# Nanobody mutations against a PemK family regulator

The target is a bacterial PemK family transcriptional regulator.

Target sequence: MAGLICRGEIRWYKFSKPDKKRPVLVLTRATHIEYLKTVTVAPITSAIREVPSQVHLSIEDGLQNDCVVNLDHLRTVEKSHLGSLIATLSNDRLVEIKIAILYALGF

Starting nanobody, numbered sequentially along the chain: QVQLVESGGGSVQAGGSLRLSCAASGTTYLRVYEGWFRQAPGKEREGVAALNLISGRTYYADSVKGRFTVSLDNAKNTVYLQMNSLKPEDTALYYCAASLGSYRNRLSPSLRQYWGQGTQVTVSA

Predicted starting complex, target first:
């Protein structure tokens, strides 16, 4: 059983402009993800702006450098374009992600 | 809106102890960090201690490590700062503050969205 993609996973993703491989956080709910062709992700970037819509990640999360998940830039991507697993966020970290999503979308 | 109300300040002699309380009300479910900050006369506001309300992890300024402890009473939506072995240099106006976001610098006052009005702590020699 290869490569089940799960919410909370950080995976490589290949963007279509100059081919660039960047980390993304998978956000789509677990109960439907296997039936979907696309999933919602948030990009991870080293451009740290220290705003409530960003969640800081570090080596403690399984990343090699300090970076942030940017919840202002939610994207819908093809599931088949998701690459190898980098790390999986803990449930506590996903609660922090939820709070940043609520802030970013104004709920 | 989150409202924060500090209490427990006062005067104490060096070596003594005080416990500050920060009661939170309003839309408290959006907070990630809550912490304590202080401002001495003529100084800039500085971070003292912080608590991640989700994980329970704590963070302290080097100047207070081993003497101060931050904790949470979830049932009362109240964060405490236990201050032991107090020194005259701990004299300051102490503020409780909360952030919505998850940041690298957990003790930065610039990343706090909600502030209390402050409670004075005076430590005499």
């Amino acid at each position: 059983m290869a490569g089940l993609i799960c919410r909370g996973e950080i995976r490589w993703y290949k963007f279509s402009k100059p081919d660039k491989k960047r980390p993304v956080l998978v956000l789509t709910r677990a109960t439907h993800i296997e039936y979907l062709k696309t999933v919602t992700v948030a990009p991870i970037t080293s451009a740290i702006r220290e705003v409530p819509s960003q969640v800081h990640l570090s080596i403690e999360d399984g990343l090699q450098n300090d970076c942030v998940v940017n919840l202002d830039h939610l994207r819908t991507v093809e599931k088949s374009h998701l690459g190898s697993l980098i790390a999986t966020l803990s449930n506590d970290r996903l609660v922090e992600i939820k709070i940043a999503i609520l802030y970013a979308l104004g709920f | 809106q989150v409202q924060l109300v500090e209490s427990g300040g006062g005067s104490v002699q060096a070596g003594g102890s005080l416990r500050l309380s920060c009661a939170a009300s309003g839309t408290t479910y959006l907070r990630v960090y809550e912490g304590w900050f202080r401002q001495a006369p003529g100084k800039e506001r500085e971070g003292v201690a912080a608590l991640n309300l989700i994980s329970g992890r704590t963070y302290y300024a080097d100047s207070v490590k081993g003497r101060f402890t931050v904790s949470l009473d979830n049932a009362k939506n109240t964060v405490y700062l236990q201050m032991n072995s107090l020194k005259p240099e701990d004299t300051a106006l102490y503020y409780c503050a909360a952030s919505l976001g998850s940041y690298r610098n957990r003790l930065s006052p610039s990343l706090r969205q909600y502030w209390g009005q402050g409670t004075q702590v005076t430590v005499s020699a």

All structures and outcomes here are computed rather than measured, with changes in binding judged by how a structure prediction model scores each variant's interface.

## Trial 1: Y29D/R57K

Y29D/R57K scores above the starting design and becomes the baseline. In the binder's CDR1, Asp29 only grazes target Ile99, as the tyrosine did. In CDR2, Lys57 barely reaches target Glu60, where arginine made a salt bridge. Binder Ser55 now rests against target Asp92, but binder Leu30 loosens from target Leu102, and binder Ser102 loses a hydrogen bond to target Arg93. These contacts do not explain the gain.

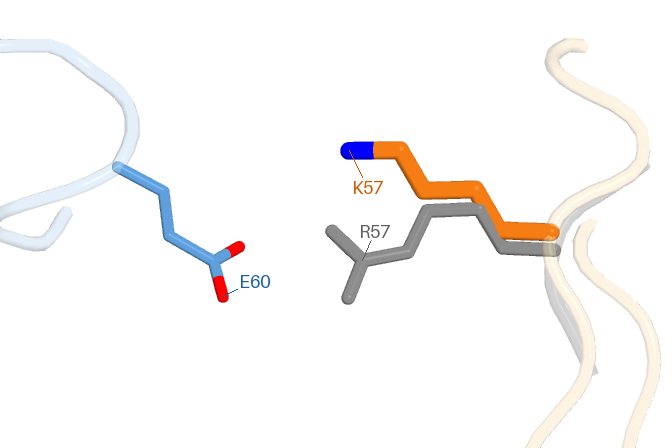
R57K near target Glu60, with the old side chain gray, the new one orange and target residues blue. Here and below, any dashes link polar atoms that lie close in one sampled model; some don't hold up in repeat predictions, and the text doesn't count them.

## Trial 2: I54H/L111R

I54H/L111R scores far below the baseline, and the model cannot place the binder confidently. In the baseline, CDR2 Ile54 sits against the target's helical Asp92, Val95 and Glu96, and CDR3 Leu111 against target Glu50. Polar histidine may fit the helix less well, though arginine could equally be responsible.

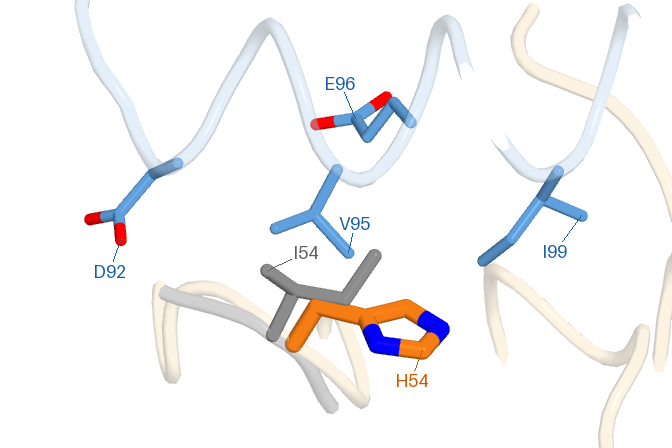
I54H beside target Asp92, Val95, Glu96 and Ile99.

## Trial 3: K57R/S102L/R104A

By the score, K57R/S102L/R104A is greatly inferior, with no reliable pose. CDR3 Ser102 normally lies against target Val55, pairs backbone to backbone with target His56 and hydrogen-bonds to target Glu96. Leucine lacks its hydroxyl, while alanine removes binder Arg104's salt bridge to target Asp66. Both are likelier causes than restoring the binder's original Arg57.

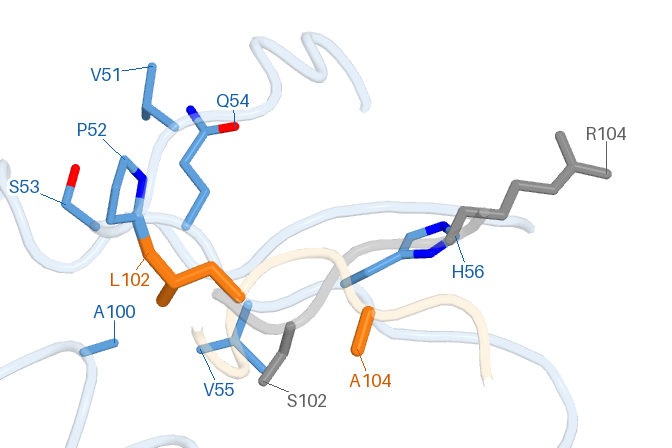
S102L and R104A near target residues Val51 through His56.

## Trial 4: L30I/S55E/G101A

L30I/S55E/G101A falls far below the baseline's score and leaves the pose uncertain. Binder Leu30 and CDR3 Gly101 touch the target only lightly. Glutamate at binder position 55 would put a negative charge beside target Asp92, so repulsion is plausible, although alanine might also restrict CDR3's backbone.

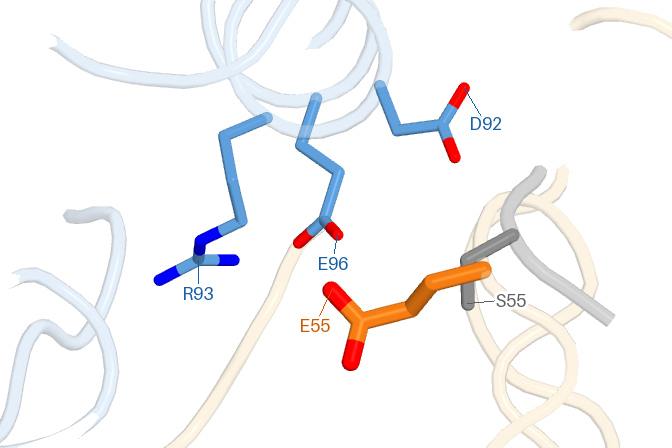
S55E near target Asp92, Arg93 and Glu96.

## Trial 5: R31V/I54D/R106Y

R31V/I54D/R106Y is much inferior by the score, without a dependable pose. The binder's Arg31 and Arg106 only skim target Ile99 and Glu60, respectively. Aspartate at position 54 is the more obvious suspect, replacing a hydrophobic contact with a negative charge between target Asp92 and Glu96.

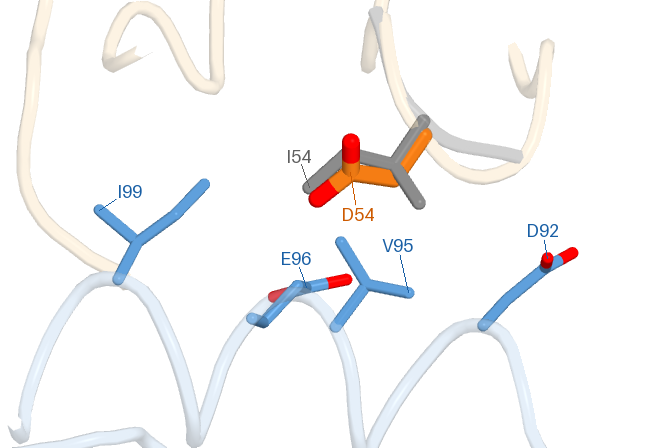
I54D, laid onto the baseline's pose, with target Asp92, Val95, Glu96 and Ile99.

## Trial 6: L30R/S55N

L30R/S55N scores about level with the baseline, which stays in place. Binder Arg30 lies against target Leu102 and hydrogen-bonds to the backbone of target Phe107. Binder Asn55 keeps serine's contact with target Asp92. Both positions can accept these polar side chains, but the added contacts bring no net gain.

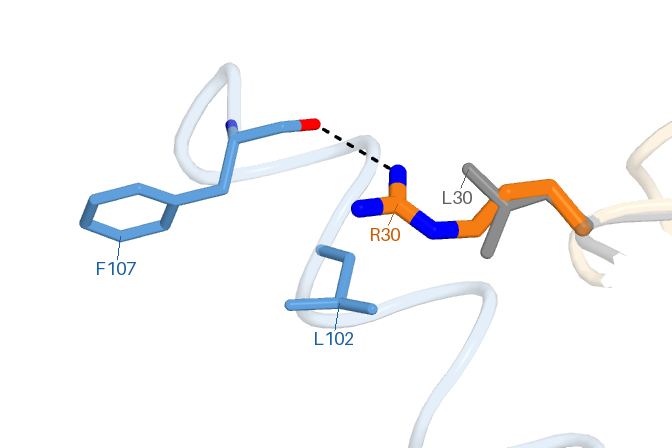
L30R with target Leu102 and Phe107.

## Trial 7: I54N/L100V

With I54N/L100V, the score drops far below the baseline and no convincing pose emerges. Asparagine is uncharged, yet still gives up binder Ile54's hydrophobic surface. Valine shortens CDR3 Leu100, which nestles against target Pro52 and Tyr103. Either could weaken the packing.

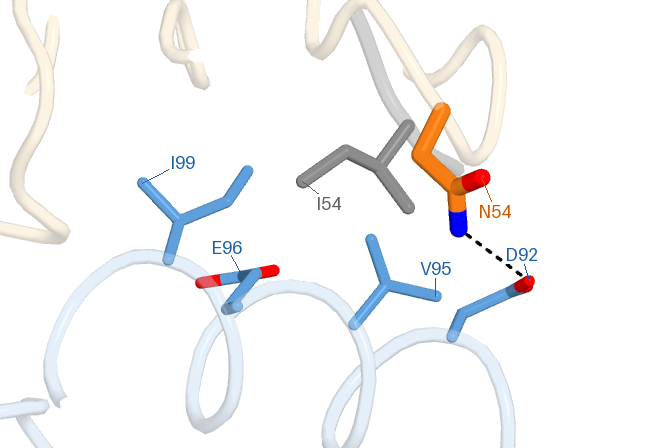
I54N beside target Asp92, Val95, Glu96 and Ile99.

## Trial 8: D29W/S55A

D29W/S55A scores well below the baseline, with no trustworthy placement. Binder Asp29 hardly meets target Ile99, and alanine only removes binder Ser55's hydroxyl near target Asp92. Tryptophan's bulk might disturb CDR1, but the contacts offer no clear explanation for so large a loss.

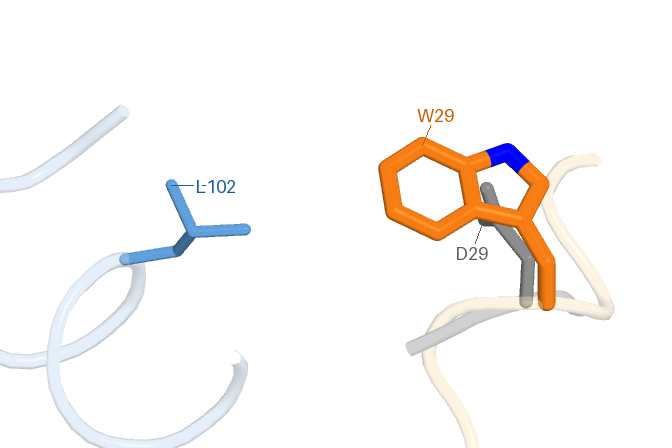
D29W near target Leu102.

## Trial 9: L30F/S102I/L111R

The score marks L30F/S102I/L111R as far inferior, and its pose is unresolved. Phenylalanine enlarges a light CDR1 contact with target Ile99 and Leu102, and arginine again replaces binder Leu111 beside target Glu50. Isoleucine cannot make binder Ser102's side-chain hydrogen bond and may crowd its backbone pairing with target His56.

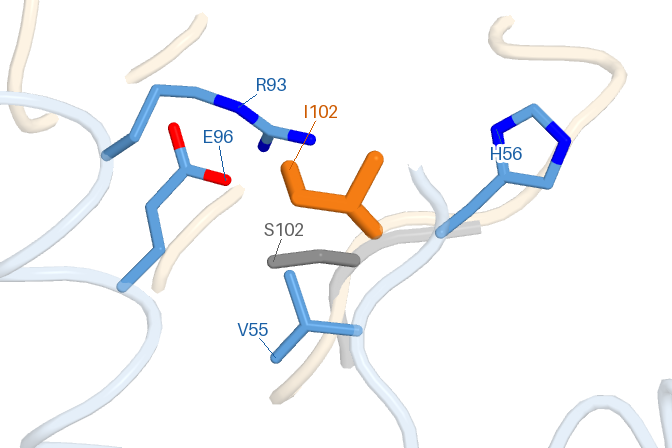
S102I among target Val55, His56, Arg93 and Glu96.

## Trial 10: V32M/I54K

V32M/I54K scores far beneath the baseline and yields no confident complex. CDR1 Val32 fits against target Glu96 and Ile99, where methionine may be too long. Lysine at binder position 54 could complement target Asp92 and Glu96, but in this pairing opposite charge does not substitute for compact hydrophobic packing.

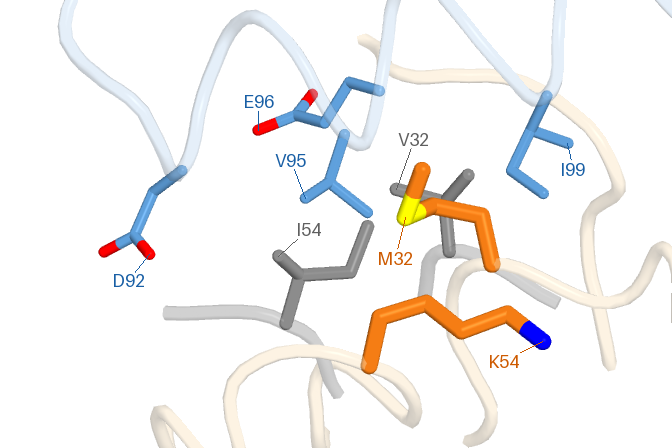
I54K and V32M with target Asp92, Val95, Glu96 and Ile99.

## Trial 11: S55T/Y103S/R106P

S55T/Y103S/R106P proves markedly inferior by the score, with no settled pose. Serine removes the ring that CDR3 Tyr103 lays against target Glu50 and Val51. Proline may also distort CDR3, and threonine adds a branch beside target Asp92. Their effects cannot be separated.

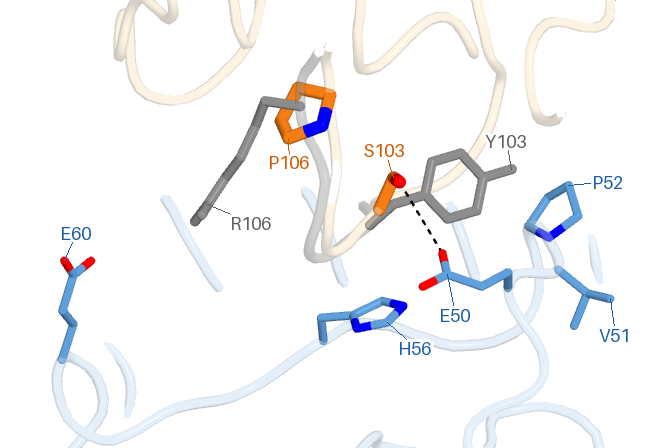
Y103S and R106P with target Glu50, Val51, Pro52, His56 and Glu60.

## Trial 12: G101D/S102G

G101D/S102G also scores far below the baseline, and the model is unsure where it sits. Aspartate adds bulk and charge where binder Gly101 brushes target Pro52. Glycine at binder position 102 removes the hydroxyl and may loosen the backbone that pairs with target His56.

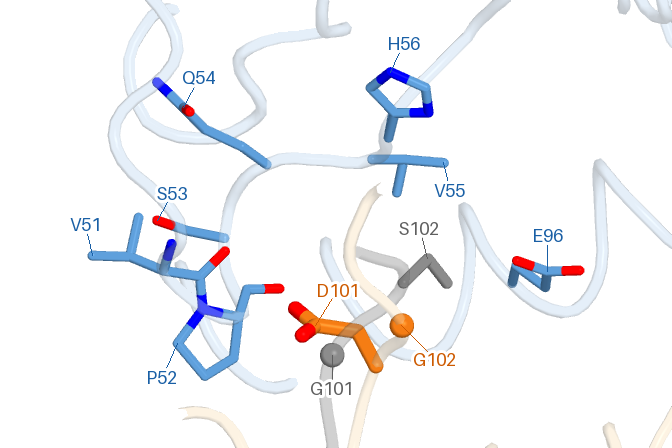
G101D and S102G, laid onto the baseline's pose, near target Val51 through His56 and Glu96.

## Trial 13: L30F/Q113E

L30F/Q113E scores far above the baseline and replaces it. Binder Phe30 packs against target Leu102, which leucine scarcely reached, and CDR3 Glu113 makes a faint new contact with target Pro52. Binder Ser102 now also presses against target Glu96. Binder Arg104 loses its salt bridge to target Asp66, but gains contact with target Ile48 and a backbone hydrogen bond to target Glu50.

The larger ring plausibly covers the hydrophobic helix surface better, though neither mutation is isolated. The result also suggests that L30F was not the problem in trial 9.

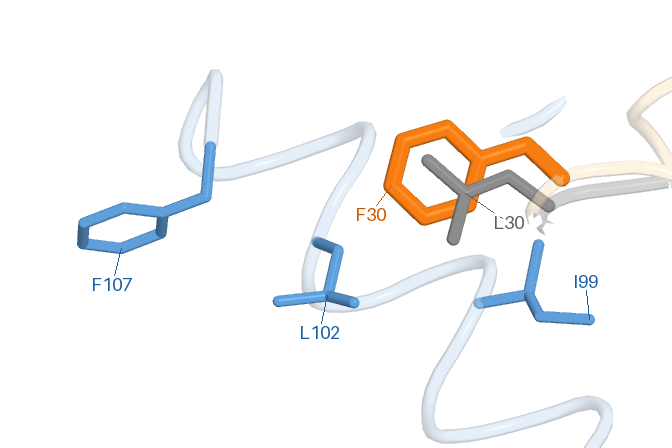
L30F with target Ile99, Leu102 and Phe107.

## Trial 14: S55G/N105S/L111T

S55G/N105S/L111T is superior by the score, and all three mutations carry forward. CDR3 Ser105 keeps asparagine's backbone hydrogen bond to target Glu50 and adds another bond to that residue. Binder Thr111 preserves leucine's packing there, while binder Gly55 largely withdraws from target Asp92. Small hydroxyl-bearing side chains may suit Glu50's carboxylate, but the gain belongs to the combination.

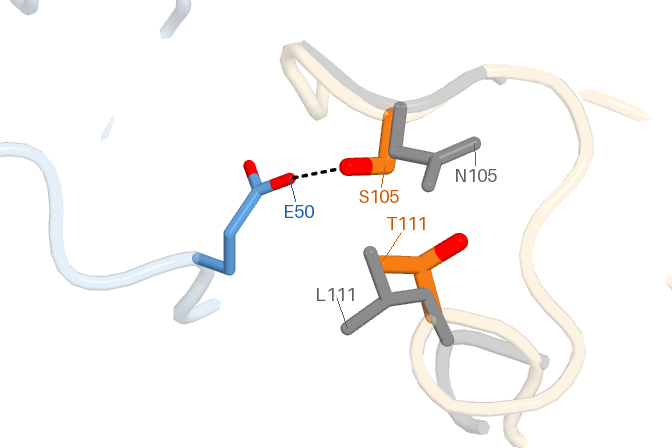
N105S and L111T around target Glu50.

## Trial 15: S102N/Y103V

S102N/Y103V scores far below the new baseline, lacking a credible pose. Asparagine can hydrogen-bond, but may be too large for binder Ser102's place against target Val55 and Glu96. Valine also strips away binder Tyr103's broad contact with target Glu50 and Val51.

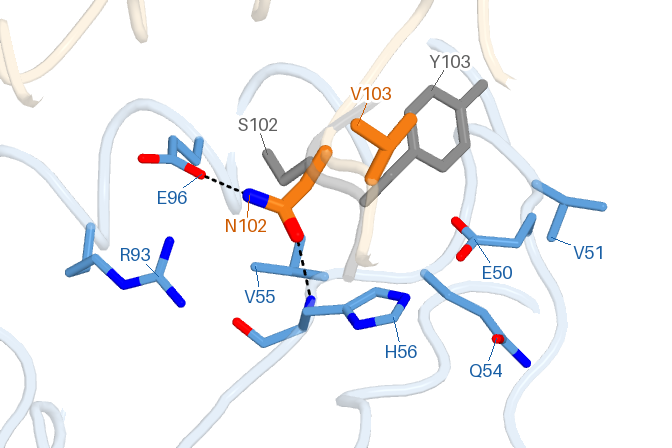
S102N and Y103V with target Glu50, Val51, Val55, His56 and Glu96.

## Trial 16: G55V/R104F/T111L

G55V/R104F/T111L is heavily inferior by the score, and its placement is uncertain. Binder Arg104 spans target Ile48, His56 and Asp66, a partly polar site that may not suit a rigid phenyl ring. Valine could also crowd target Asp92. The binder's restored Leu111 was tolerated earlier, making it a less likely cause.

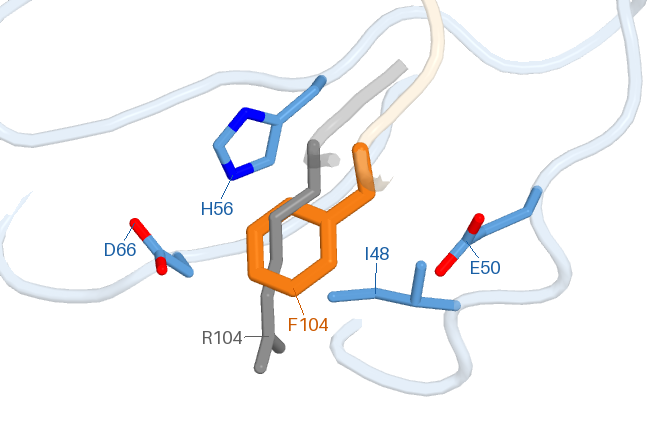
R104F with target Ile48, Glu50, His56 and Asp66.

## What the target wants from a binder

The best design comes from trial 14 and carries Y29D/L30F/S55G/R57K/N105S/L111T/Q113E. It scores far above the start, with a confidently predicted interface.

Final sequence: QVQLVESGGGSVQAGGSLRLSCAASGTTDFRVYEGWFRQAPGKEREGVAALNLIGGKTYYADSVKGRFTVSLDNAKNTVYLQMNSLKPEDTALYYCAASLGSYRSRLSPSTREYWGQGTQVTVSA

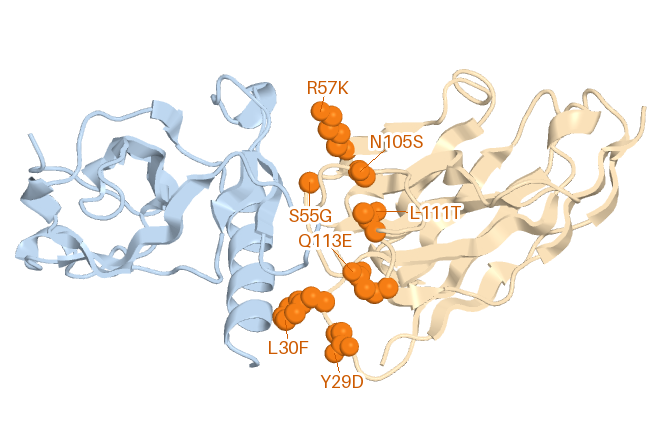
The final complex, with the target pale blue, the binder pale orange and side chains that differ from the start as orange spheres.

Along the target's helical face, the predictions favor hydrophobic binder side chains: Phe30 on target Ile99 and Leu102, Val32 on Glu96 and Ile99, Ile54 on Asp92, Val95 and Glu96, and Leu100 on Pro52 and Tyr103. Polar contacts accompany them, with binder Asn52 hydrogen-bonding to target Glu96 and binder Lys57 forming a salt bridge to target Glu60 in the final model.

In CDR3, they favor small, hydroxyl-bearing Ser102, paired with the target's strand at His56, followed by aromatic Tyr103 and long, basic Arg104. The binder's Ser105 and Thr111 supply compact polar partners for target Glu50.

The predictions argue against polar or charged replacements for binder Ile54, changing binder Ser102, shrinking binder Tyr103, removing binder Arg104, and acidic or branched residues at binder position 55. Because every trial combines mutations, each of these preferences remains an inference.